Researcher: How does an antibody grip a helix that mixes greasy side chains with charges of both signs? That is the problem posed by this site on a ParE-like toxin domain protein from a bacterial type II toxin-antitoxin system.

The target: MALKILSTPTFNRVVKKMPARDKKVVDQVVMEITAAPAIGKEKKGDLAGVFVFKFKINKQETLLAYRLLPDKRKPQEVVLLNIGSHENFYTIMKR

The starting Fv: VH: QVQLVQSGAEVKKPGASVKVSCKASGYTFTDYYIHWVRQAPGQGLEWMGYIHPKSGVTNYHQNFKDRVTMTRDTSISTAYMELSRLRSDDTAVYYCARDFWAGIGDGFFDPWGQGTTVTVSS VL: DIVMSQSPSSLSASVGDRVTITCKSSQSLVFGMSGTNFLAWYQQKPGKSPKLLIYWADELESGVPDRFSGSGSGTDFTLTISSLQPEDFATYYCQQAYNPFTFGQGTKLEIK

The predicted pose of the binder on its target:
């Protein structure tokens, strides 16, 4: 467990509004990302360098976007960018 | 009903190898990590490692790294654990267990297989 | 490896008693944005595989009787059985969920 975890205000606002049990599911997913940073699918184009991990909360597909810094091969930090449940997720998330 | 059904008991001599099977049913096999945990007679539980069934990627506890191989056959929803160069202190019940969460290998185990007794004696 | 220490190693109790089993980890098990504790409790009856009782330190798994509860945070955790029943004779294990995963040595509960 060596990776530093950072999060954006956008990510924090979404998580803050979740029910307590859903927040724990998010913590479980963040733990997995720190253990296996390449688990998310790397995006291309305007979102190059952004990874997206899909999981479920209460049977609802949920997306978590993150970056690996300084680079994906030897990351030292995970920056949690956004979390949401639908395809507009990417549009809102600006590069 | 989610089930993990393991192969039958084995008796082996020191120096041999054993391969235990774990057949999954009642869920999408490739969605969940499979862990292997053993329990020596009268002793506690010891995590040995996991396999990701979709990718085949493995992670072994350091104590078993040189002797264990975990594989799977997705066409029959079956995971395997092979332990080589057996010695008498490898006598134990070997369990397969599914990770509680899909797509994550971070270690709450539900359900467990029924266990496979492996006895190593001269 | 994170070391998990349980107390007591064994105990005897009567039907109806309140039973408490403790578990200590060598490192904090708190993680994430909401401070989730990555600890589970399992019950194992003689000749059977373990059964998950509690995850996230205090979340009761479906189908587990309400007399079981978990509490604690950080390094100190407790499993409580509020009114012991005859079917609760078993060995209980705590388990931490940071890779590599480790279990406590177990607590054998005998019913008088």
């Amino acid at each position: 467990m060596a990776l530093k975890i950072l999060s954006t205000p956008t990510f924090n606002r979404v998580v803050k509004k979740m029910p307590a049990r859903d927040k724990k599911v998010v913590d479980q997913v963040v733990m997995e990302i720190t253990a296996a940073p390449a688990i998310g699918k790397e995006k291309k184009g305007d979102l190059a360098g952004v990874f997206v991990f899909k999981f479920k909360i209460n049977k609802q597909e949920t997306l978590l976007a993150y970056r690996l810094l300084p680079d994906k091969r030897k990351p030292q930090e995970v920056v949690l960018l956004n979390i949401g449940s639908h395809e507009n997720f990417y549009t809102i998330m600006k590069r | 009903q989610v089930q993990l059904v393991q192969s039958g008991a084995e008796v082996k001599k020191p120096g041999a190898s054993v391969k235990v099977s774990c057949k999954a049913s009642g869920y999408t096999f490739t969605d969940y990590y499979i862990h292997w945990v053993r329990q020596a007679p009268g002793q506690g539980l010891e995590w040995m490692g996991y396999i990701h069934p979709k990718s085949g990627v493995t992670n072994y506890h350091q104590n078993f790294k040189d002797r264990v191989t975990m594989t799977r056959d997705t066409s029959i929803s079956t995971a395997y654990m092979e332990l080589s160069r057996l010695r008498s202190d490898d006598t134990a019940v070997y369990y397969c267990a599914r990770d509680f969460w899909a797509g994550i290998g971070d270690g709450f185990f539900d359900p467990w297989g029924q266990g496979t007794t492996v006895t190593v004696s001269s | 490896d994170i070391v998990m220490s349980q107390s007591p190693s064994s105990l005897s109790a009567s039907v109806g008693d309140r039973v408490t089993i403790t578990c200590k980890s060598s490192q904090s098990l708190v993680f994430g944005m909401s401070g989730t504790n990555f600890l589970a409790w399992y019950q194992q009856k003689p000749g059977k595989s373990p059964k998950l009782l509690i995850y996230w330190a205090d979340e009761l798994e479906s189908g587990v009787p309400d007399r079981f509860s978990g509490s604690g945070s950080g390094t100190d955790f407790t499993l409580t059985i509020s009114s012991l029943q005859p079917e609760d004779f078993a060995t209980y294990y705590c388990q931490q969920a940071y890779n590599p995963f480790t279990f406590g040595q177990g607590t054998k509960l005998e019913i008088k």

Modeller: Every structure and outcome here is predicted, and none rests on measurement. Numbering is sequential along each chain. HC and LC mark the binder's heavy and light chains, and unmarked residues are the target's. Initially, CDR-L1 lies around Asp27 and Met31, CDR-L2 faces Arg21 and Lys24, and CDR-H3 meets Gln28 and Glu32.

Researcher: Does HC G105N + LC G32Y favour or disfavour binding?

Modeller: It is predicted to disfavour binding. HC Gly105 makes a backbone hydrogen bond to Glu32, which asparagine only grazes. LC Tyr32 reaches Ile5, but neighbouring LC Met33 loses its backbone bond to Asp27. The added packing may not repay the lost bonds.

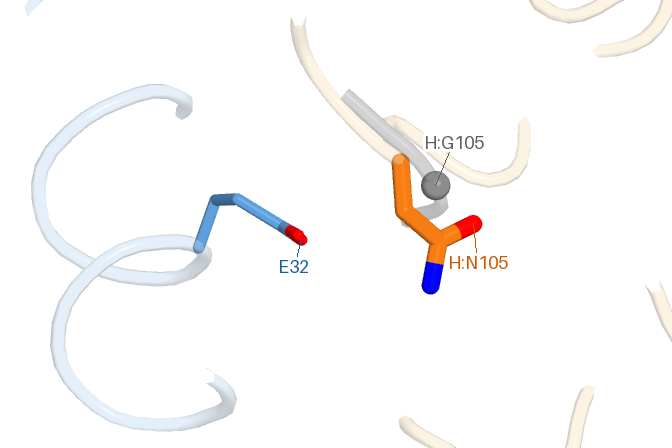
HC G105N beside Glu32, with the old side chain gray, the new one orange and target residues blue. Dashes in these pictures mark polar contacts in a single prediction; the text goes by what most predictions agree on, which may be fewer bonds.

Researcher: Can the LC W56D + E59Q variant out-bind the starting design?

Modeller: No, it is predicted to fall far short, with no reliable placement on the target. LC Trp56 covers Arg21, Lys24 and Val25 and hydrogen-bonds to Gln28, while LC Glu59 pairs with Arg21. Aspartate offers charge to this basic patch, but presumably cannot make up for both the ring and that salt bridge.

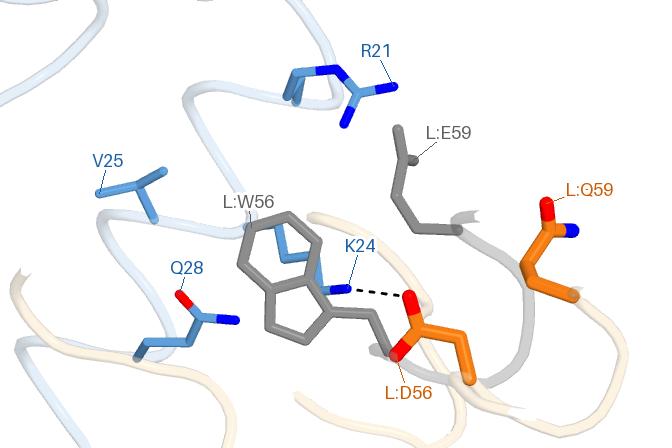
LC W56D + E59Q with Arg21, Lys24, Val25 and Gln28.

Researcher: Does HC Y33K + LC S34F bind less or more avidly?

Modeller: More avidly, by prediction, and it becomes the working design. LC Phe34 gives up serine's side-chain hydrogen bond to Asp27, keeps the backbone one, and nestles against Val15, Lys23, Val26 and Asp27. Burying that surface plausibly drives the gain, since either residue at HC 33 only brushes Glu32, but this variant does not separate the replacements.

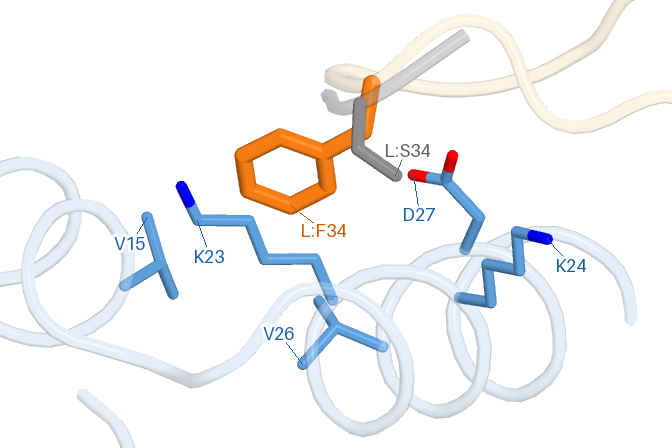
LC S34F among Val15, Lys23, Val26 and Asp27.

Researcher: Is HC W101Q + LC E59Q affinity-enhancing, reducing or neutral?

Modeller: Affinity-reducing, as modelled. HC Trp101 rests against Gln28 and LC Glu59 now forms a salt bridge with Lys24, whereas the glutamines scarcely reach those partners. Lost packing, lost charge or both could be responsible.

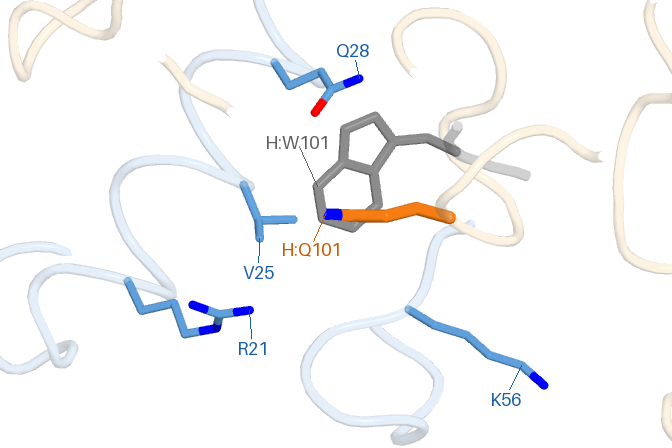
HC W101Q near Val25 and Gln28.

Researcher: Does LC T36R + F38N favour binding?

Modeller: It strongly disfavours predicted binding, and the complex becomes uncertain. LC Thr36 hydrogen-bonds to Asp27 through both backbone and side chain, and LC Phe38 lies over Gln28 and Met31. Arginine is probably too long to mimic threonine, and asparagine lacks the ring's nonpolar face.

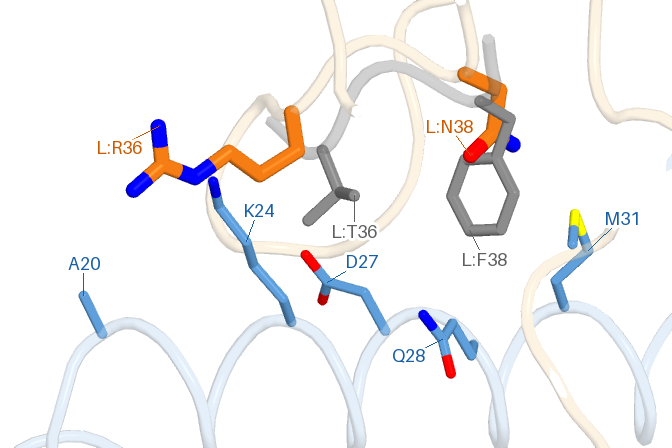
LC T36R + F38N with Lys24, Asp27, Gln28 and Met31.

Researcher: Can HC I104S + LC M33G out-bind the working design?

Modeller: No, it is expected to fall short. HC Ile104 only skims the helix, and serine finds a contact with Ile39 in a target loop. LC Gly33 retains the backbone bond to Asp27 but loses methionine's hydrophobic contact with Phe11, which may be the cost.

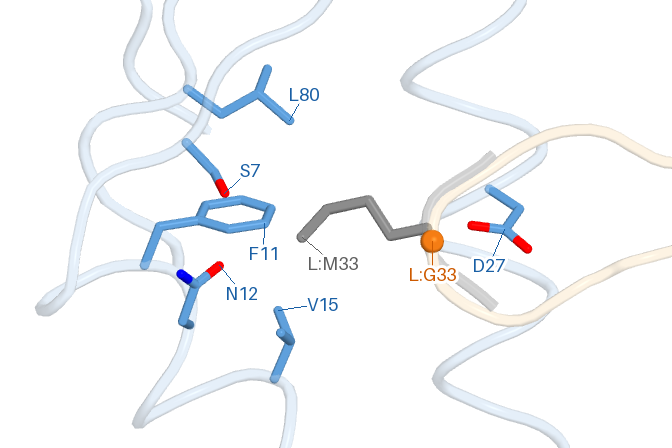
LC M33G near Phe11, Asn12 and Asp27.

Researcher: Is HC W101T + LC T36D a less or more avid binder?

Modeller: Far less avid, in the prediction, with no dependable bound arrangement. The variant removes the HC Trp101 ring from Gln28 and puts a carboxylate where LC Thr36 bonds to Asp27. Repulsion between the two aspartates is a likely contributor.

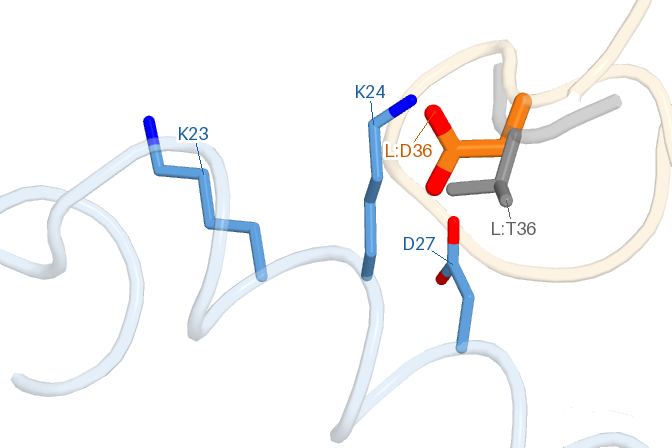
LC T36D beside Lys23, Lys24 and Asp27.

Researcher: How would you categorise LC M33G alone?

Modeller: Strongly affinity-reducing, as computed. The Asp27 backbone bond again survives while the Phe11 contact disappears, suggesting that the side chain matters. Glycine may also loosen the loop. The milder loss alongside HC I104S hints that serine partly compensates there.

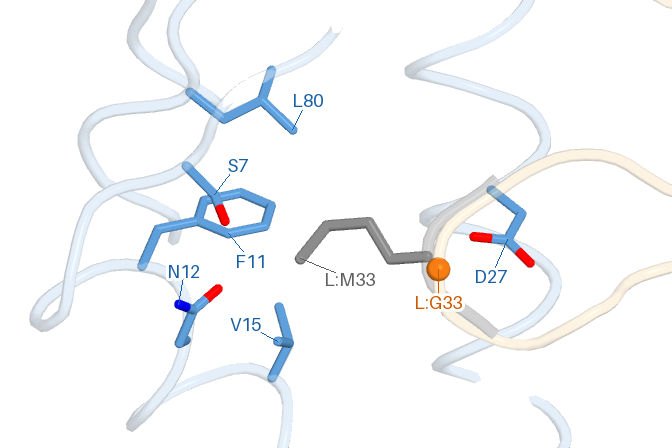
LC M33G with Phe11, Val15, Asp27 and Leu80.

Researcher: Is binding favoured or disfavoured by LC F31M + G35R?

Modeller: Heavily disfavoured, according to the prediction, which settles on no trustworthy pose. LC Phe31 covers the hydrophobic patch of Ile5, Val30 and Met31, and LC Gly35 sits lightly beside Asp27. Flexible methionine may fit that patch less well, and arginine may crowd the loop.

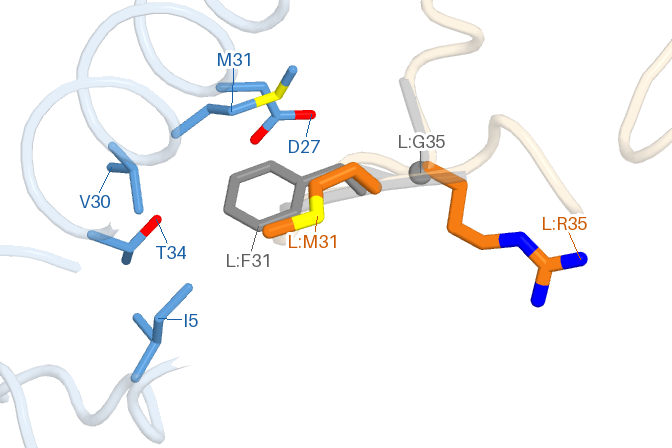
LC F31M + G35R with Ile5, Asp27, Val30 and Met31.

Researcher: Can HC I104Q + G105R out-bind the working design?

Modeller: Yes, it is predicted to, and both replacements carry forward. These CDR-H3 positions go from glancing contacts to firmer ones, HC Gln104 against Ile39 and HC Arg105 against Glu32. A positive charge should suit that acidic part of the helix, though neither replacement can take sole credit.

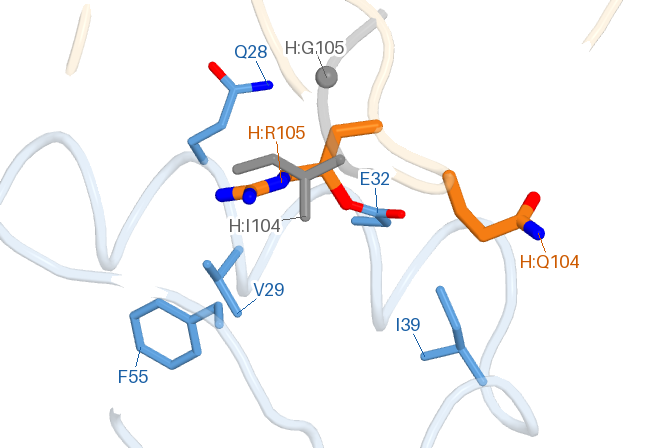
HC I104Q + G105R near Glu32 and Ile39, with the old binder laid onto the new pose.

Researcher: Does the LC W56I variant bind less or more avidly?

Modeller: Much less avidly, as modelled. Tryptophan spans Lys24, Val25 and Gln28 and hydrogen-bonds to Gln28, while isoleucine keeps only Lys24. LC Glu59 also loses its packing against Arg21 and Lys24. Hydrophobicity alone seems insufficient without the broad ring and its hydrogen bond.

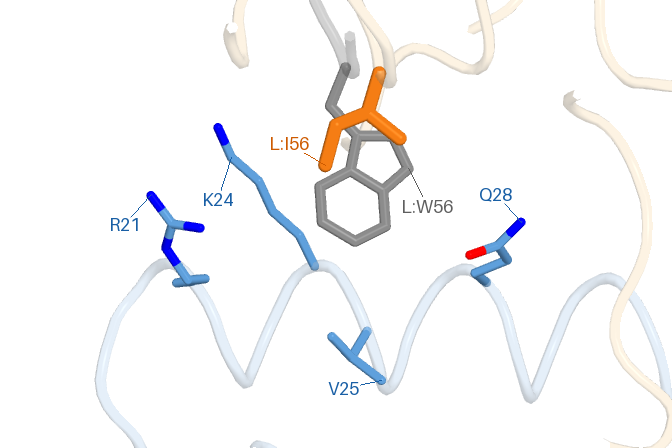
LC W56I with Arg21, Lys24, Val25 and Gln28.

Researcher: Categorise the reversion HC K33Y: enhancing, reducing or neutral?

Modeller: Affinity-enhancing, by prediction, so tyrosine returns to the working design. Neither residue at this CDR-H1 position steadily contacts the target. Elsewhere, LC Phe31 gains Thr34 and LC Glu59 pairs with Arg21, while CDR-H3 loses packing at HC 104 and 105 and a backbone bond to Gln28. These mixed shifts do not explain the gain, but the result suggests that LC S34F carries the earlier paired improvement.

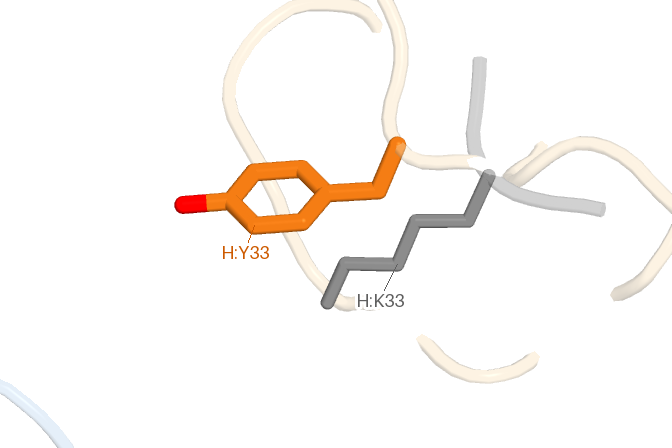
HC K33Y, with no target residue close enough to draw.

Researcher: Does LC F38T + D58W favour or disfavour binding?

Modeller: It greatly disfavours computed binding. LC Thr38 keeps Met31 but loses Gln28, and LC Trp58 surrenders aspartate's salt bridge to Lys24 without finding a steady partner. HC Trp101 also leaves Gln28. Gains elsewhere, including a salt bridge from HC Asp31 to Lys56, apparently cannot compensate.

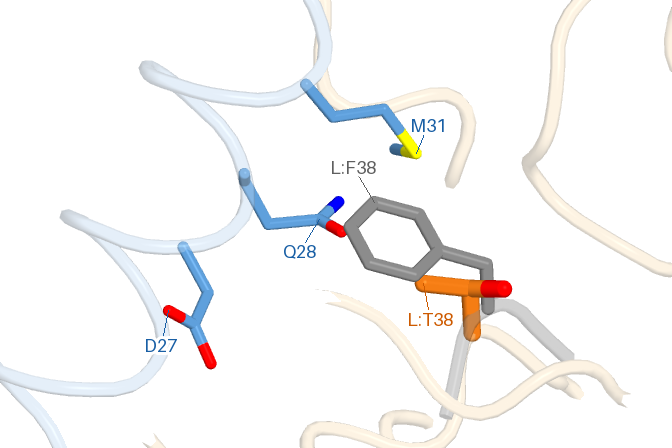
LC F38T beside Asp27, Gln28 and Met31.

Researcher: Can LC F34H + Y55F out-bind the working design?

Modeller: No, its predicted binding falls far short. LC His34 adds hydrogen bonds to Asp27 and the Lys23 backbone but loses Val26. In the framework, LC Phe55 lacks the hydroxyl that bonds to Arg21. That lost bond, the cost of burying a more polar ring, or both may outweigh the additions.

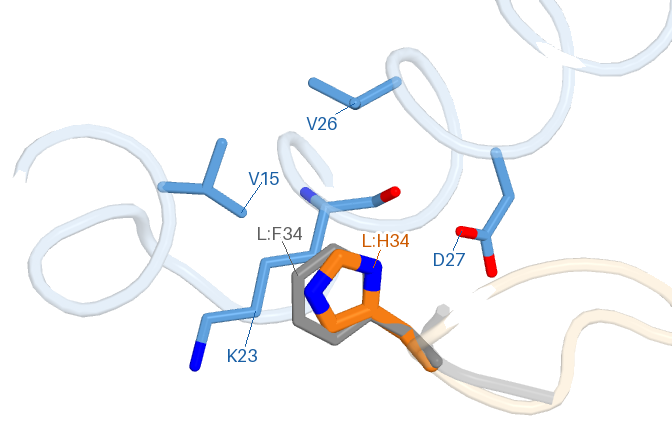
LC F34H among Val15, Lys23, Val26 and Asp27.

Researcher: Does HC R105P + LC F38Y bind less or more avidly?

Modeller: Less avidly, in the prediction. HC Arg105 now holds Glu32 through a salt bridge and a backbone hydrogen bond, and proline, with no charge or backbone NH, makes neither. LC Tyr38 preserves the ring's packing and bonds to the Gln28 backbone, but LC Trp56 loses its own Gln28 bond and LC Glu59 its Arg21 salt bridge. Either replacement could be costly.

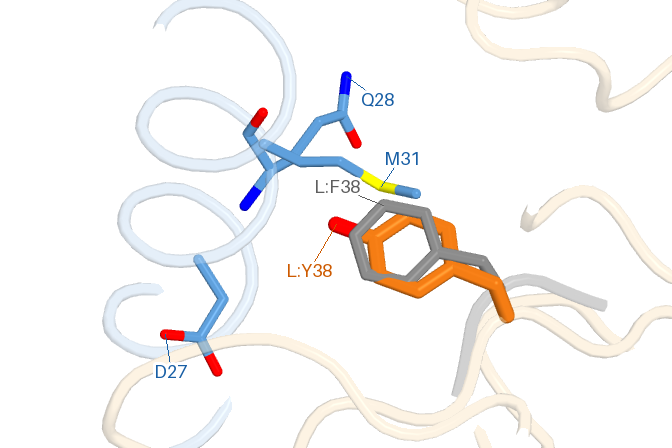
LC F38Y beside Asp27, Gln28 and Met31.

Researcher: Which design is best overall?

Modeller: The one carrying HC I104Q + HC G105R + LC S34F, which is predicted to bind far better than the start and has a confidently modelled interface.

Its sequence: VH: QVQLVQSGAEVKKPGASVKVSCKASGYTFTDYYIHWVRQAPGQGLEWMGYIHPKSGVTNYHQNFKDRVTMTRDTSISTAYMELSRLRSDDTAVYYCARDFWAGQRDGFFDPWGQGTTVTVSS VL: DIVMSQSPSSLSASVGDRVTITCKSSQSLVFGMFGTNFLAWYQQKPGKSPKLLIYWADELESGVPDRFSGSGSGTDFTLTISSLQPEDFATYYCQQAYNPFTFGQGTKLEIK

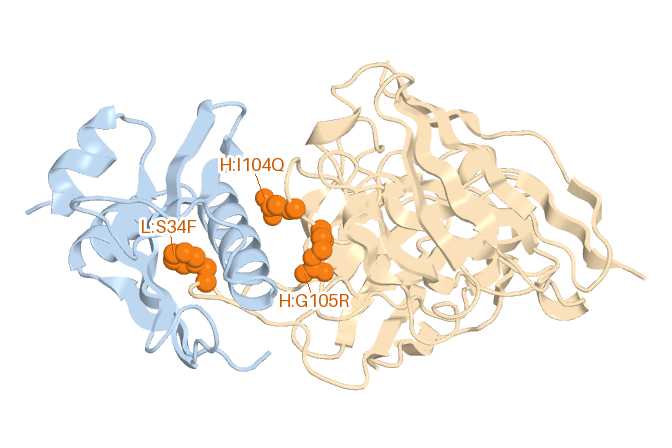
The final complex, with the target pale blue, the binder pale orange and side chains differing from the start as orange spheres.

Researcher: What does this target want from a binder?

Modeller: The predictions favour a CDR-L1 that surrounds Asp27 with hydrogen bonds, from its backbone and LC Thr36, and flanks them with nonpolar side chains. LC Phe31 covers Ile5 and Val30, LC Met33 meets Phe11, LC Phe34 reaches Val15 and Val26, and LC Phe38 spans Gln28 and Met31. Tryptophans at LC 56 and HC 101 add broad contact around Gln28.

They also favour complementary polar groups along the helix: LC Asp58, LC Glu59 and the LC Tyr55 hydroxyl towards Arg21 and Lys24, and HC Gln104 with HC Arg105 towards Glu32. The evidence is most direct for LC Met33 and LC Trp56, as the other contact positions change only in pairs. The predictions argue against shrinking the large nonpolar side chains, removing the salt bridges or placing charged residues beside Asp27.